# Editing a minibinder against a SIMPL domain-containing protein

The target is a SIMPL domain-containing protein from an Omnitrophica bacterium.

Target sequence: MRWMLTLLVFSLVSSPLAAQEICPTCIKEERPQIVISRTESVEVSPDTAEISLQIWIEEVRVEKATEKLRERMKTVFDIAAAEKIAKEDIKTLHYQVQPVYDGKRLFSAVERPKSYTVSQGVQLTVKNLDRVGHILARLSDIQDMNIEETVFTLSKIEEHKREALKKAAAAARKSAEDLAEVAGAKLGRVLKIQEASNFIPFRGQQLMRTAKVESSMMDRAAPMPVSGGKLTVEASCTLTYELE

Starting binder: RRRRRQRRRLLRQQRRFQRQNKQMFATVLSAFGGGDNPEILALLRRITRKNERNMRRYFRRRLRQFRR

Modelled complex:
């Protein structure tokens, strides 16, 4: 009775299981495929301005500085209401209290602050661009007010990104079809889709150099102005297709 | 030491505000026709002058604590 010999033969028969080293799915067959990448863009006029401002008030007592800040903020809110800026388009940002010391702290009493600076950031979103100039003028008349930044942007940025991406995908597909046909193949199913999009709000730093008279004497004359005031929303799409 | 570090921080902040003031001027000017609008130019000059005065007052007072 030699069942052990039968088990040894069974072990040799199970060599096909150990032959997973010649598994057909483990042999890397080069799949005929094409990879195409295209970048497209849409140009859109800005429809929104974001005005960032800061109020700085210095007083001996924090309580008085806060009272004045409240008065300045009320003026900001009154201007916004007159211009029909919705409450959700007014963002109050960081609030800070910082001590100010006397520059002559050589005496024993110099560790006590001379005064305090209270500051408040505010951002206004203006959807009526024709009013931006008037709004800035009214804001600039507020005491202790600094207008930090004005940025021109798009309210429906995701829609514009989708439009640019559709253009890029269509261009990539068309190119893949044309190349496959020239190569004597047909475009198969999509194996992979990769996409990206980009948008940069307008900040016109270079135009300021162009506006200076002195720069007209140099050959650095044509920094690209924001031609027609349009913003570029860019997208790229990379498609991988099976070739048949 | 810490006083020099704090003074350097204030000077960097002052330079940042000066750049922001110039950038705001350029941004608004470009949006309203790139210098063809004398009303916008006058407005922007007024705003930048006010911003500069407020920045000078603010930083002068805070930087005095580091003068000898």
């Amino acid at each position: 009775m030699r069942w052990m010999l039968t088990l040894l033969v069974f072990s040799l028969v199970s060599s096909p299981l150990a032959a997973q080293e010649i598994c057909p799915t483990c042999i890397k067959e080069e799949r005929p495929q094409i990879v195409i990448s295209r970048t497209e863009s849409v140009e859109v006029s800005p429809d929104t301005a974001e005005i960032s401002l800061q109020i700085w008030i210095e007083e001996v007592r924090v309580e008085k500085a806060t009272e004045k800040l409240r008065e300045r903020m009320k003026t900001v809110f009154d201007i916004a209401a007159a211009e029909k800026i919705a409450k959700e388009d007014i963002k109050t940002l960081h609030y800070q209290v910082q001590p100010v010391y006397d520059g002559k702290r050589l005496f024993s009493a110099v560790e006590r602050p001379k005064s305090y600076t209270v500051s408040q950031g505010v951002q206004l979103t203006v959807k009526n661009l024709d009013r931006v100039g008037h709004i800035l003028a009214r804001l600039s008349d507020i005491q202790d007010m600094n207008i930090e930044e004005t940025v021109f942007t798009l309210s429906k940025i995701e829609e514009h990104k989708r439009e640019a991406l559709k253009k890029a995908a269509a261009a990539a597909r068309k190119s893949a079809e044309d190349l496959a046909e020239v190569a004597g193949a047909k475009l198969g199913r999509v194996l992979k889709i990769q996409e990206a999009s980009n948008f940069i709000p307008f900040r016109g730093q270079q135009l300021m150099r162009t506006a200076k008279v002195e720069s007209s004497m140099m050959d650095r004359a044509a920094p690209m102005p924001v031609s027609g005031g349009k913003l570029t929303v860019e997208a790229s799409c990379t498609l991988t297709y099976e070739l048949e | 030491r810490r006083r020099r570090r704090q003074r350097r921080r204030l000077l960097r902040q002052q330079r940042r505000f000066q750049r922001q003031n110039k950038q705001m001027f350029a941004t608004v000017l470009s949006a309203f026709g790139g210098g063809d609008n004398p009303e916008i130019l006058a407005l922007l000059r007024r705003i930048t002058r006010k911003n500069e005065r407020n920045m000078r007052r603010y930083f002068r007072r805070r930087l005095r604590q580091f003068r000898r």

All structures here are modelled, and every effect on binding is a prediction rather than a measurement.

## A31→F and F32→Y

Q: What do A31→F and F32→Y do in the binder's first helix?

A: Computed binding goes up, and this variant becomes the working design. A31 touched only target F152, while the larger F31 also reaches P46, L129 and F202, plausibly filling a hydrophobic patch. Y32 keeps target V132, adds F152 and hydrogen-bonds to the L129 backbone. Either edit could be responsible.

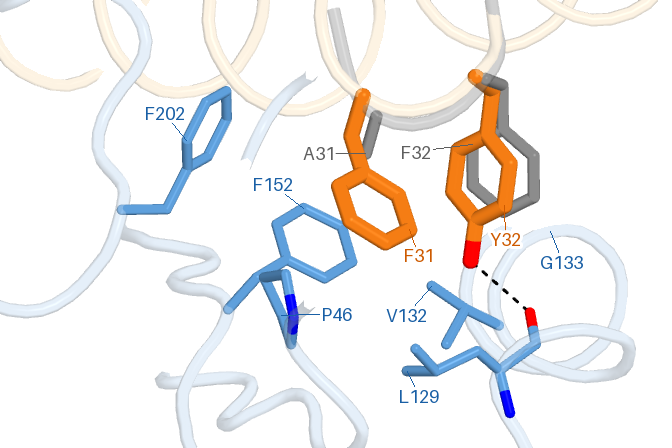
A31→F and F32→Y, with old side chains gray, new ones orange, and target residues including L129, F152 and F202 blue. Throughout, dashed lines are the polar contacts of just the one model drawn; the text counts only contacts that most of the models share.

## F25→L and R45→L

Q: How does the binder fare with F25→L and R45→L, one in each helix?

A: The predicted effect is negative, so both are dropped. Neither original residue had a steady contact. L25 grazes target V213 and L45 rests against E214, but the binder shifts and loses contacts with target S140, I142 and I147, which may outweigh the gains.

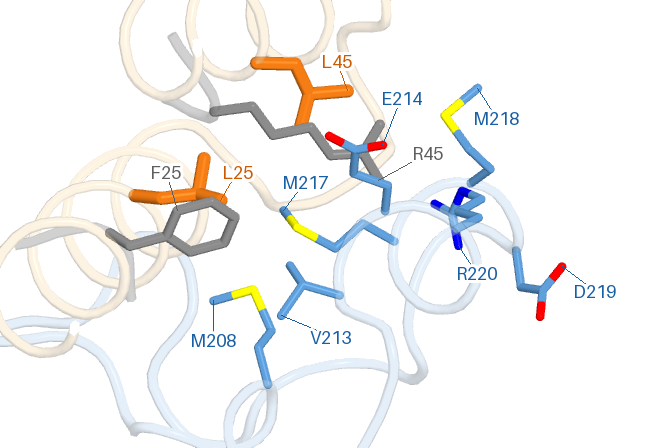
F25→L and R45→L near target V213, E214 and M217.

## V28→P and L41→F

Q: What follows from V28→P with L41→F?

A: Computed binding goes down, and neither edit stays. V28 lay against target L136 and T150, whereas P28 meets F202 in a shifted pose. Proline may also distort the first helix. Binder position 41 has no stable contact before or after.

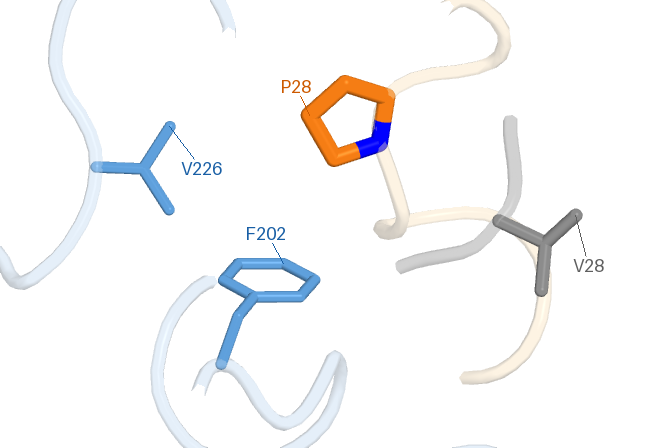
V28→P near target F202 and V226, with the old binder laid onto the new pose.

## V28→A and Y58→H

Q: What happens with V28→A and Y58→H?

A: The predicted effect is strongly negative, and the working design stands. Alanine gives up target L136 and T150 and only brushes F152. In the second helix, H58 keeps tyrosine's contacts with target W56 and T117, so the lost valine packing is the more visible suspect.

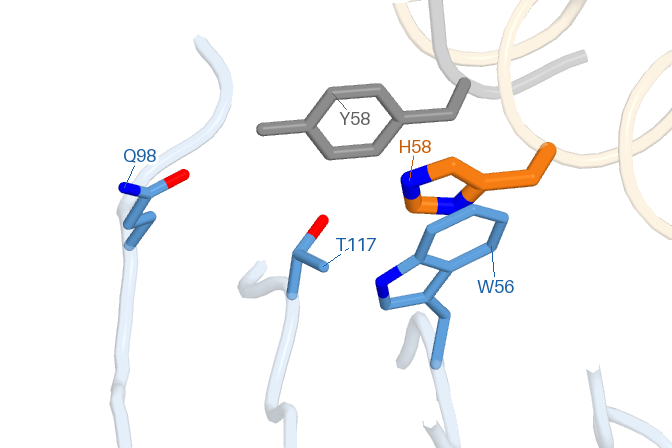
Y58→H beside target W56, Q98 and T117.

## R46→Y and I47→Y

Q: How does the second helix respond to R46→Y and I47→Y?

A: Computed binding is about the same, and the pair is not kept. Y46 trades a salt bridge to target D141 for a hydrogen bond and packing. Y47 retains target L136 but loses S140 and I147 as the pose moves. Gains and losses may cancel.

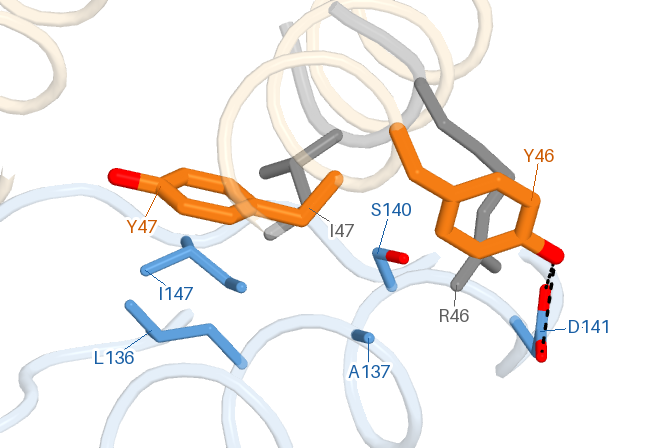
R46→Y and I47→Y near target L136, S140 and D141.

## F25→I and T27→L

Q: What comes of F25→I with T27→L?

A: Computed binding goes down sharply, so both are discarded. F25 had no regular partner, but T27 sat against target F152, F202 and R203 and hydrogen-bonded to the G204 backbone. Leucine lacks threonine's hydroxyl, which may matter, though the new pose is too uncertain to explain the result.

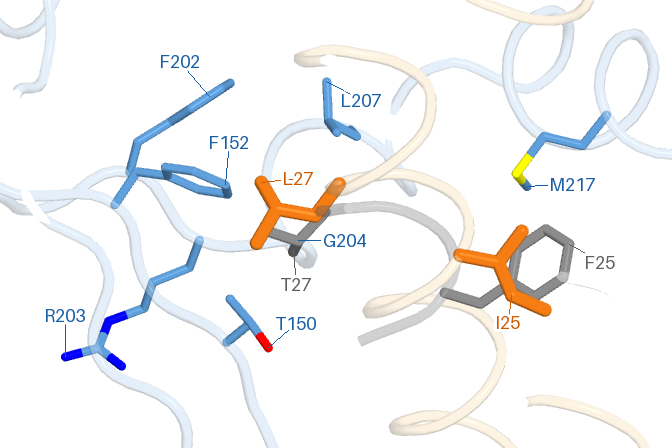
F25→I and T27→L with target F152, F202, G204 and M217.

## Q20→M and R49→A

Q: What is the effect of Q20→M and R49→A?

A: The predicted effect is positive, and both join the working design. Q20 only skimmed target E148, while M20 settles against it, as does binder M24. Methionine may suit the hydrocarbon stem of that glutamate. Binder position 49 has no steady contact either way, but its contribution cannot be excluded.

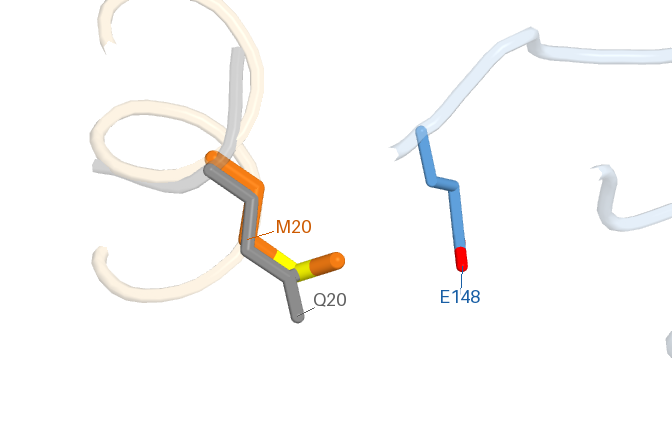
Q20→M beside target E148.

## F31→L and D36→S

Q: How do F31→L and the loop edit D36→S turn out?

A: Computed binding goes down, and the edits are set aside. L31 keeps target F152 but loses P46, L129, F202 and G228, suggesting that leucine cannot span the patch as the ring does. Neither residue at binder position 36 engages the target consistently.

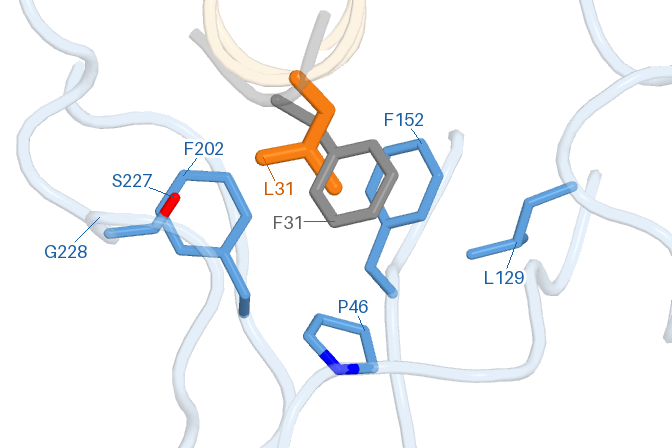
F31→L among target P46, L129, F152 and F202.

## A26→E and Q65→T

Q: What do A26→E and Q65→T bring?

A: The predicted effect is roughly neutral, so neither is adopted. Alanine's packing against target G204 becomes a light touch with glutamate. Binder position 65 grazes target Y101 and G103 in both forms. These positions appear peripheral.

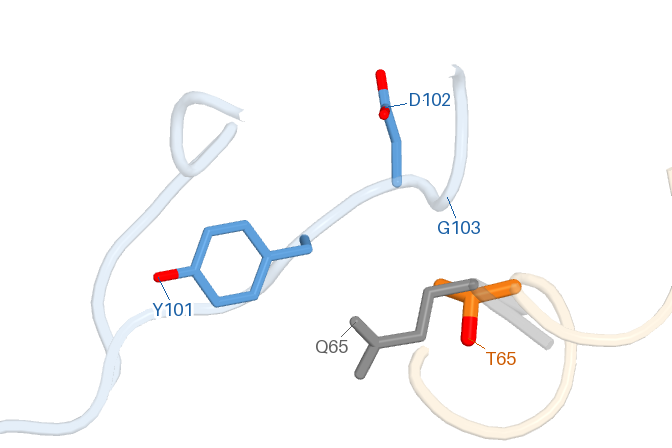
Q65→T near target Y101, D102 and G103.

## R19→H and T27→Q

Q: How does the first helix take R19→H and T27→Q?

A: The predicted effect is negative, leaving the working design unchanged. Q27 lies against target R203 and G204 but loses F152, F202 and the G204 backbone hydrogen bond, so a compact polar residue may fit better. H19 loses only a faint contact with target Q206.

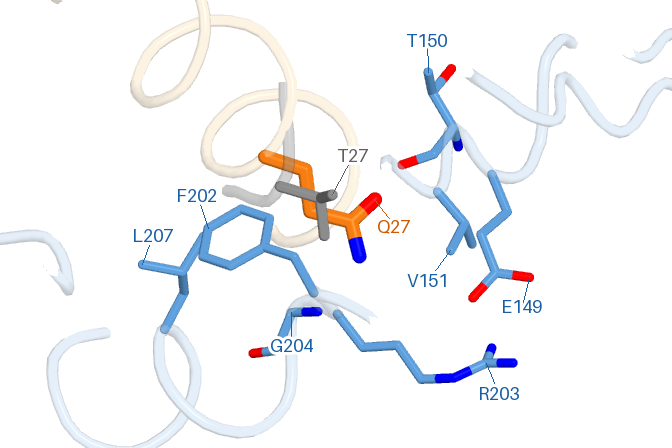
T27→Q near target F202, R203 and G204.

## N51→S and Y58→E

Q: What results from N51→S with Y58→E?

A: Computed binding goes down steeply, and both are rejected. N51 rested on target N146 and hydrogen-bonded to the I147 backbone, while the shorter serine hardly reaches either. E58 loses most of tyrosine's contact with target W56, and the binder shifts. Both losses could contribute.

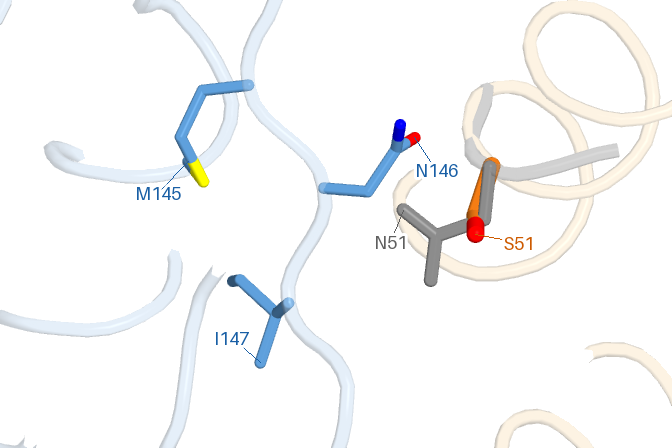
N51→S beside target M145, N146 and I147.

## Y32→A and M55→K

Q: Where do Y32→A and M55→K lead?

A: The predicted effect is strongly negative, so neither carries forward. A32 loses packing with target V132 and F152 and the hydrogen bond to L129. K55 exchanges methionine's contact with target W56 for a salt bridge to E148. Removing the aromatic ring is a plausible cause, though the edits are not separated.

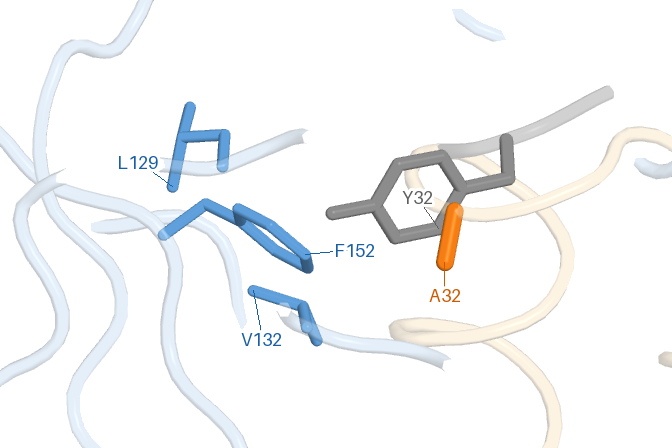
Y32→A with target L129, V132 and F152.

## Y58→R and R64→Q

Q: What about Y58→R together with R64→Q?

A: Computed binding holds about level, and the working design stays. R58 still lies against target W56, as arginine's flat, charged end often does with aromatic rings. Q64 removes a positive charge near target K114, which might offset losses elsewhere, including binder M55's contact with W56.

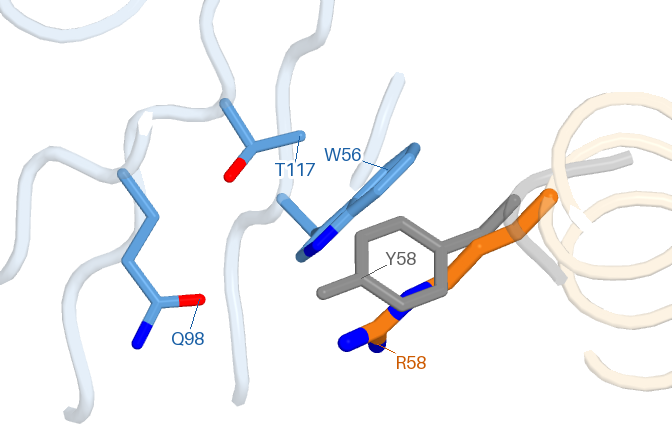
Y58→R beside target W56, Q98 and T117.

## F17→K and M24→F

Q: How do F17→K and M24→F fare in the first helix?

A: Computed binding goes up, and both enter the working design. F17 scarcely met target E148, whereas K17 lies along it and forms a salt bridge. M24 touched target E148 and E149, while F24 spans L136, I147, E149 and T150. Charge pairing and broader hydrophobic packing may both help.

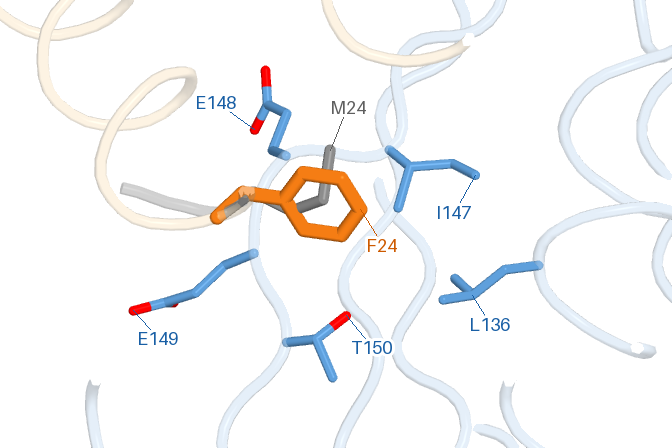
M24→F among target L136, I147, E149 and T150.

## Q13→E and M55→I

Q: What do Q13→E and M55→I do?

A: The predicted effect is essentially neutral, and they are left out. Binder position 13 has no lasting contact in either form. Isoleucine meets target W56 as methionine did, suggesting that either nonpolar side chain serves.

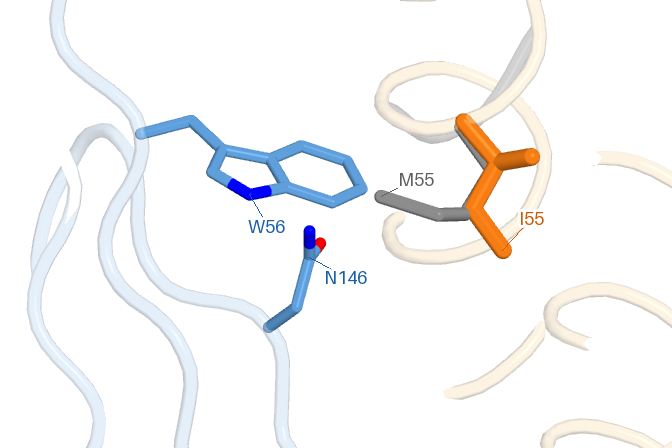
M55→I near target W56 and N146.

## K17→T and V28→A

Q: What happens when K17→T accompanies V28→A?

A: Computed binding goes down, so the binder keeps K17 and V28. T17 loses the salt bridge to target E148 and merely brushes W56. A28 again loses target L136 and T150. Either loss could account for the drop.

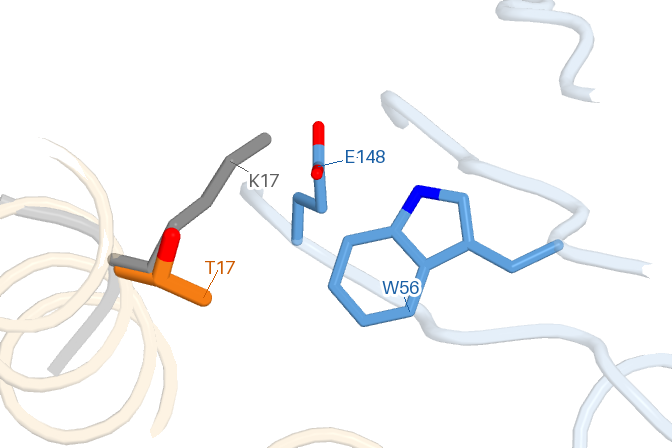
K17→T near target W56 and E148.

## S30→D and R62→Q

Q: How does the variant with S30→D and R62→Q compare?

A: Computed binding is little changed, and neither edit is retained. In a shifted pose, D30 keeps target F202, adds G204 and hydrogen-bonds to the Q205 backbone. Q62 loses arginine's hydrogen bonds to target Q98 and T117, perhaps cancelling that gain.

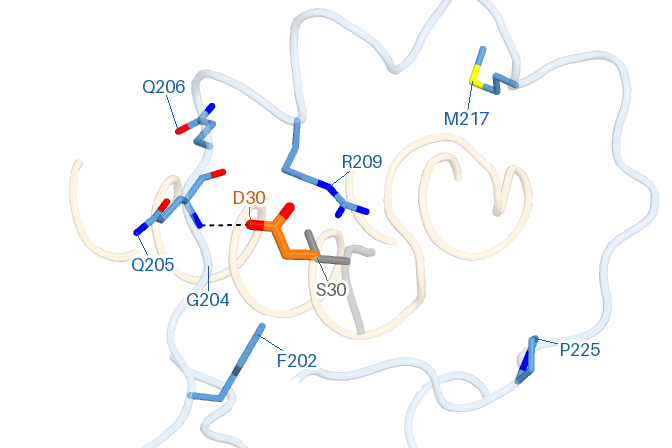
S30→D near target F202, G204 and Q205.

## What this target wants from a binder

The best design carries F17→K, Q20→M, M24→F, A31→F, F32→Y and R49→A. Its predicted binding is far better than the starting binder's, and its interface is modelled with confidence.

Final binder: RRRRRQRRRLLRQQRRKQRMNKQFFATVLSFYGGGDNPEILALLRRITAKNERNMRRYFRRRLRQFRR

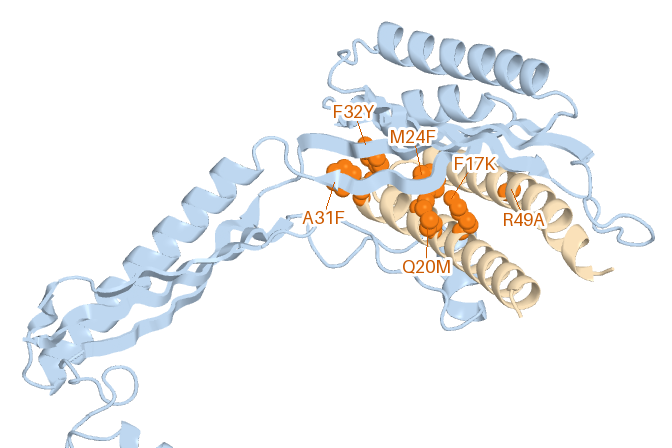
The final complex, with the target pale blue, the binder pale orange and side chains that differ from the start as orange spheres.

Because the edits come in pairs, preferences at single positions are inferences. In the binder's first helix, the predictions favor aromatic F31 and Y32 against the hydrophobic patch around target L129 and F152, and nonpolar F24 and V28 against target L136 and T150. They also favor compact, polar T27 at the target's G204 backbone, with positive K17 and nonpolar M20 beside target E148.

In the second helix, the predictions favor keeping N51 hydrogen-bonded to the target's I147 backbone. Facing target W56, binder position 55 appears to accept methionine or isoleucine, and position 58 tyrosine or arginine.

The predictions argue against shrinking binder residues 28, 31 or 32, placing proline at 28, lengthening 27, or combining serine at 51 with glutamate at 58. Both variants that replace binder F25, which rests on target M218 in the final model, also lower computed binding. Overall, the predictions favor adding packing and charge pairing while preserving the pose.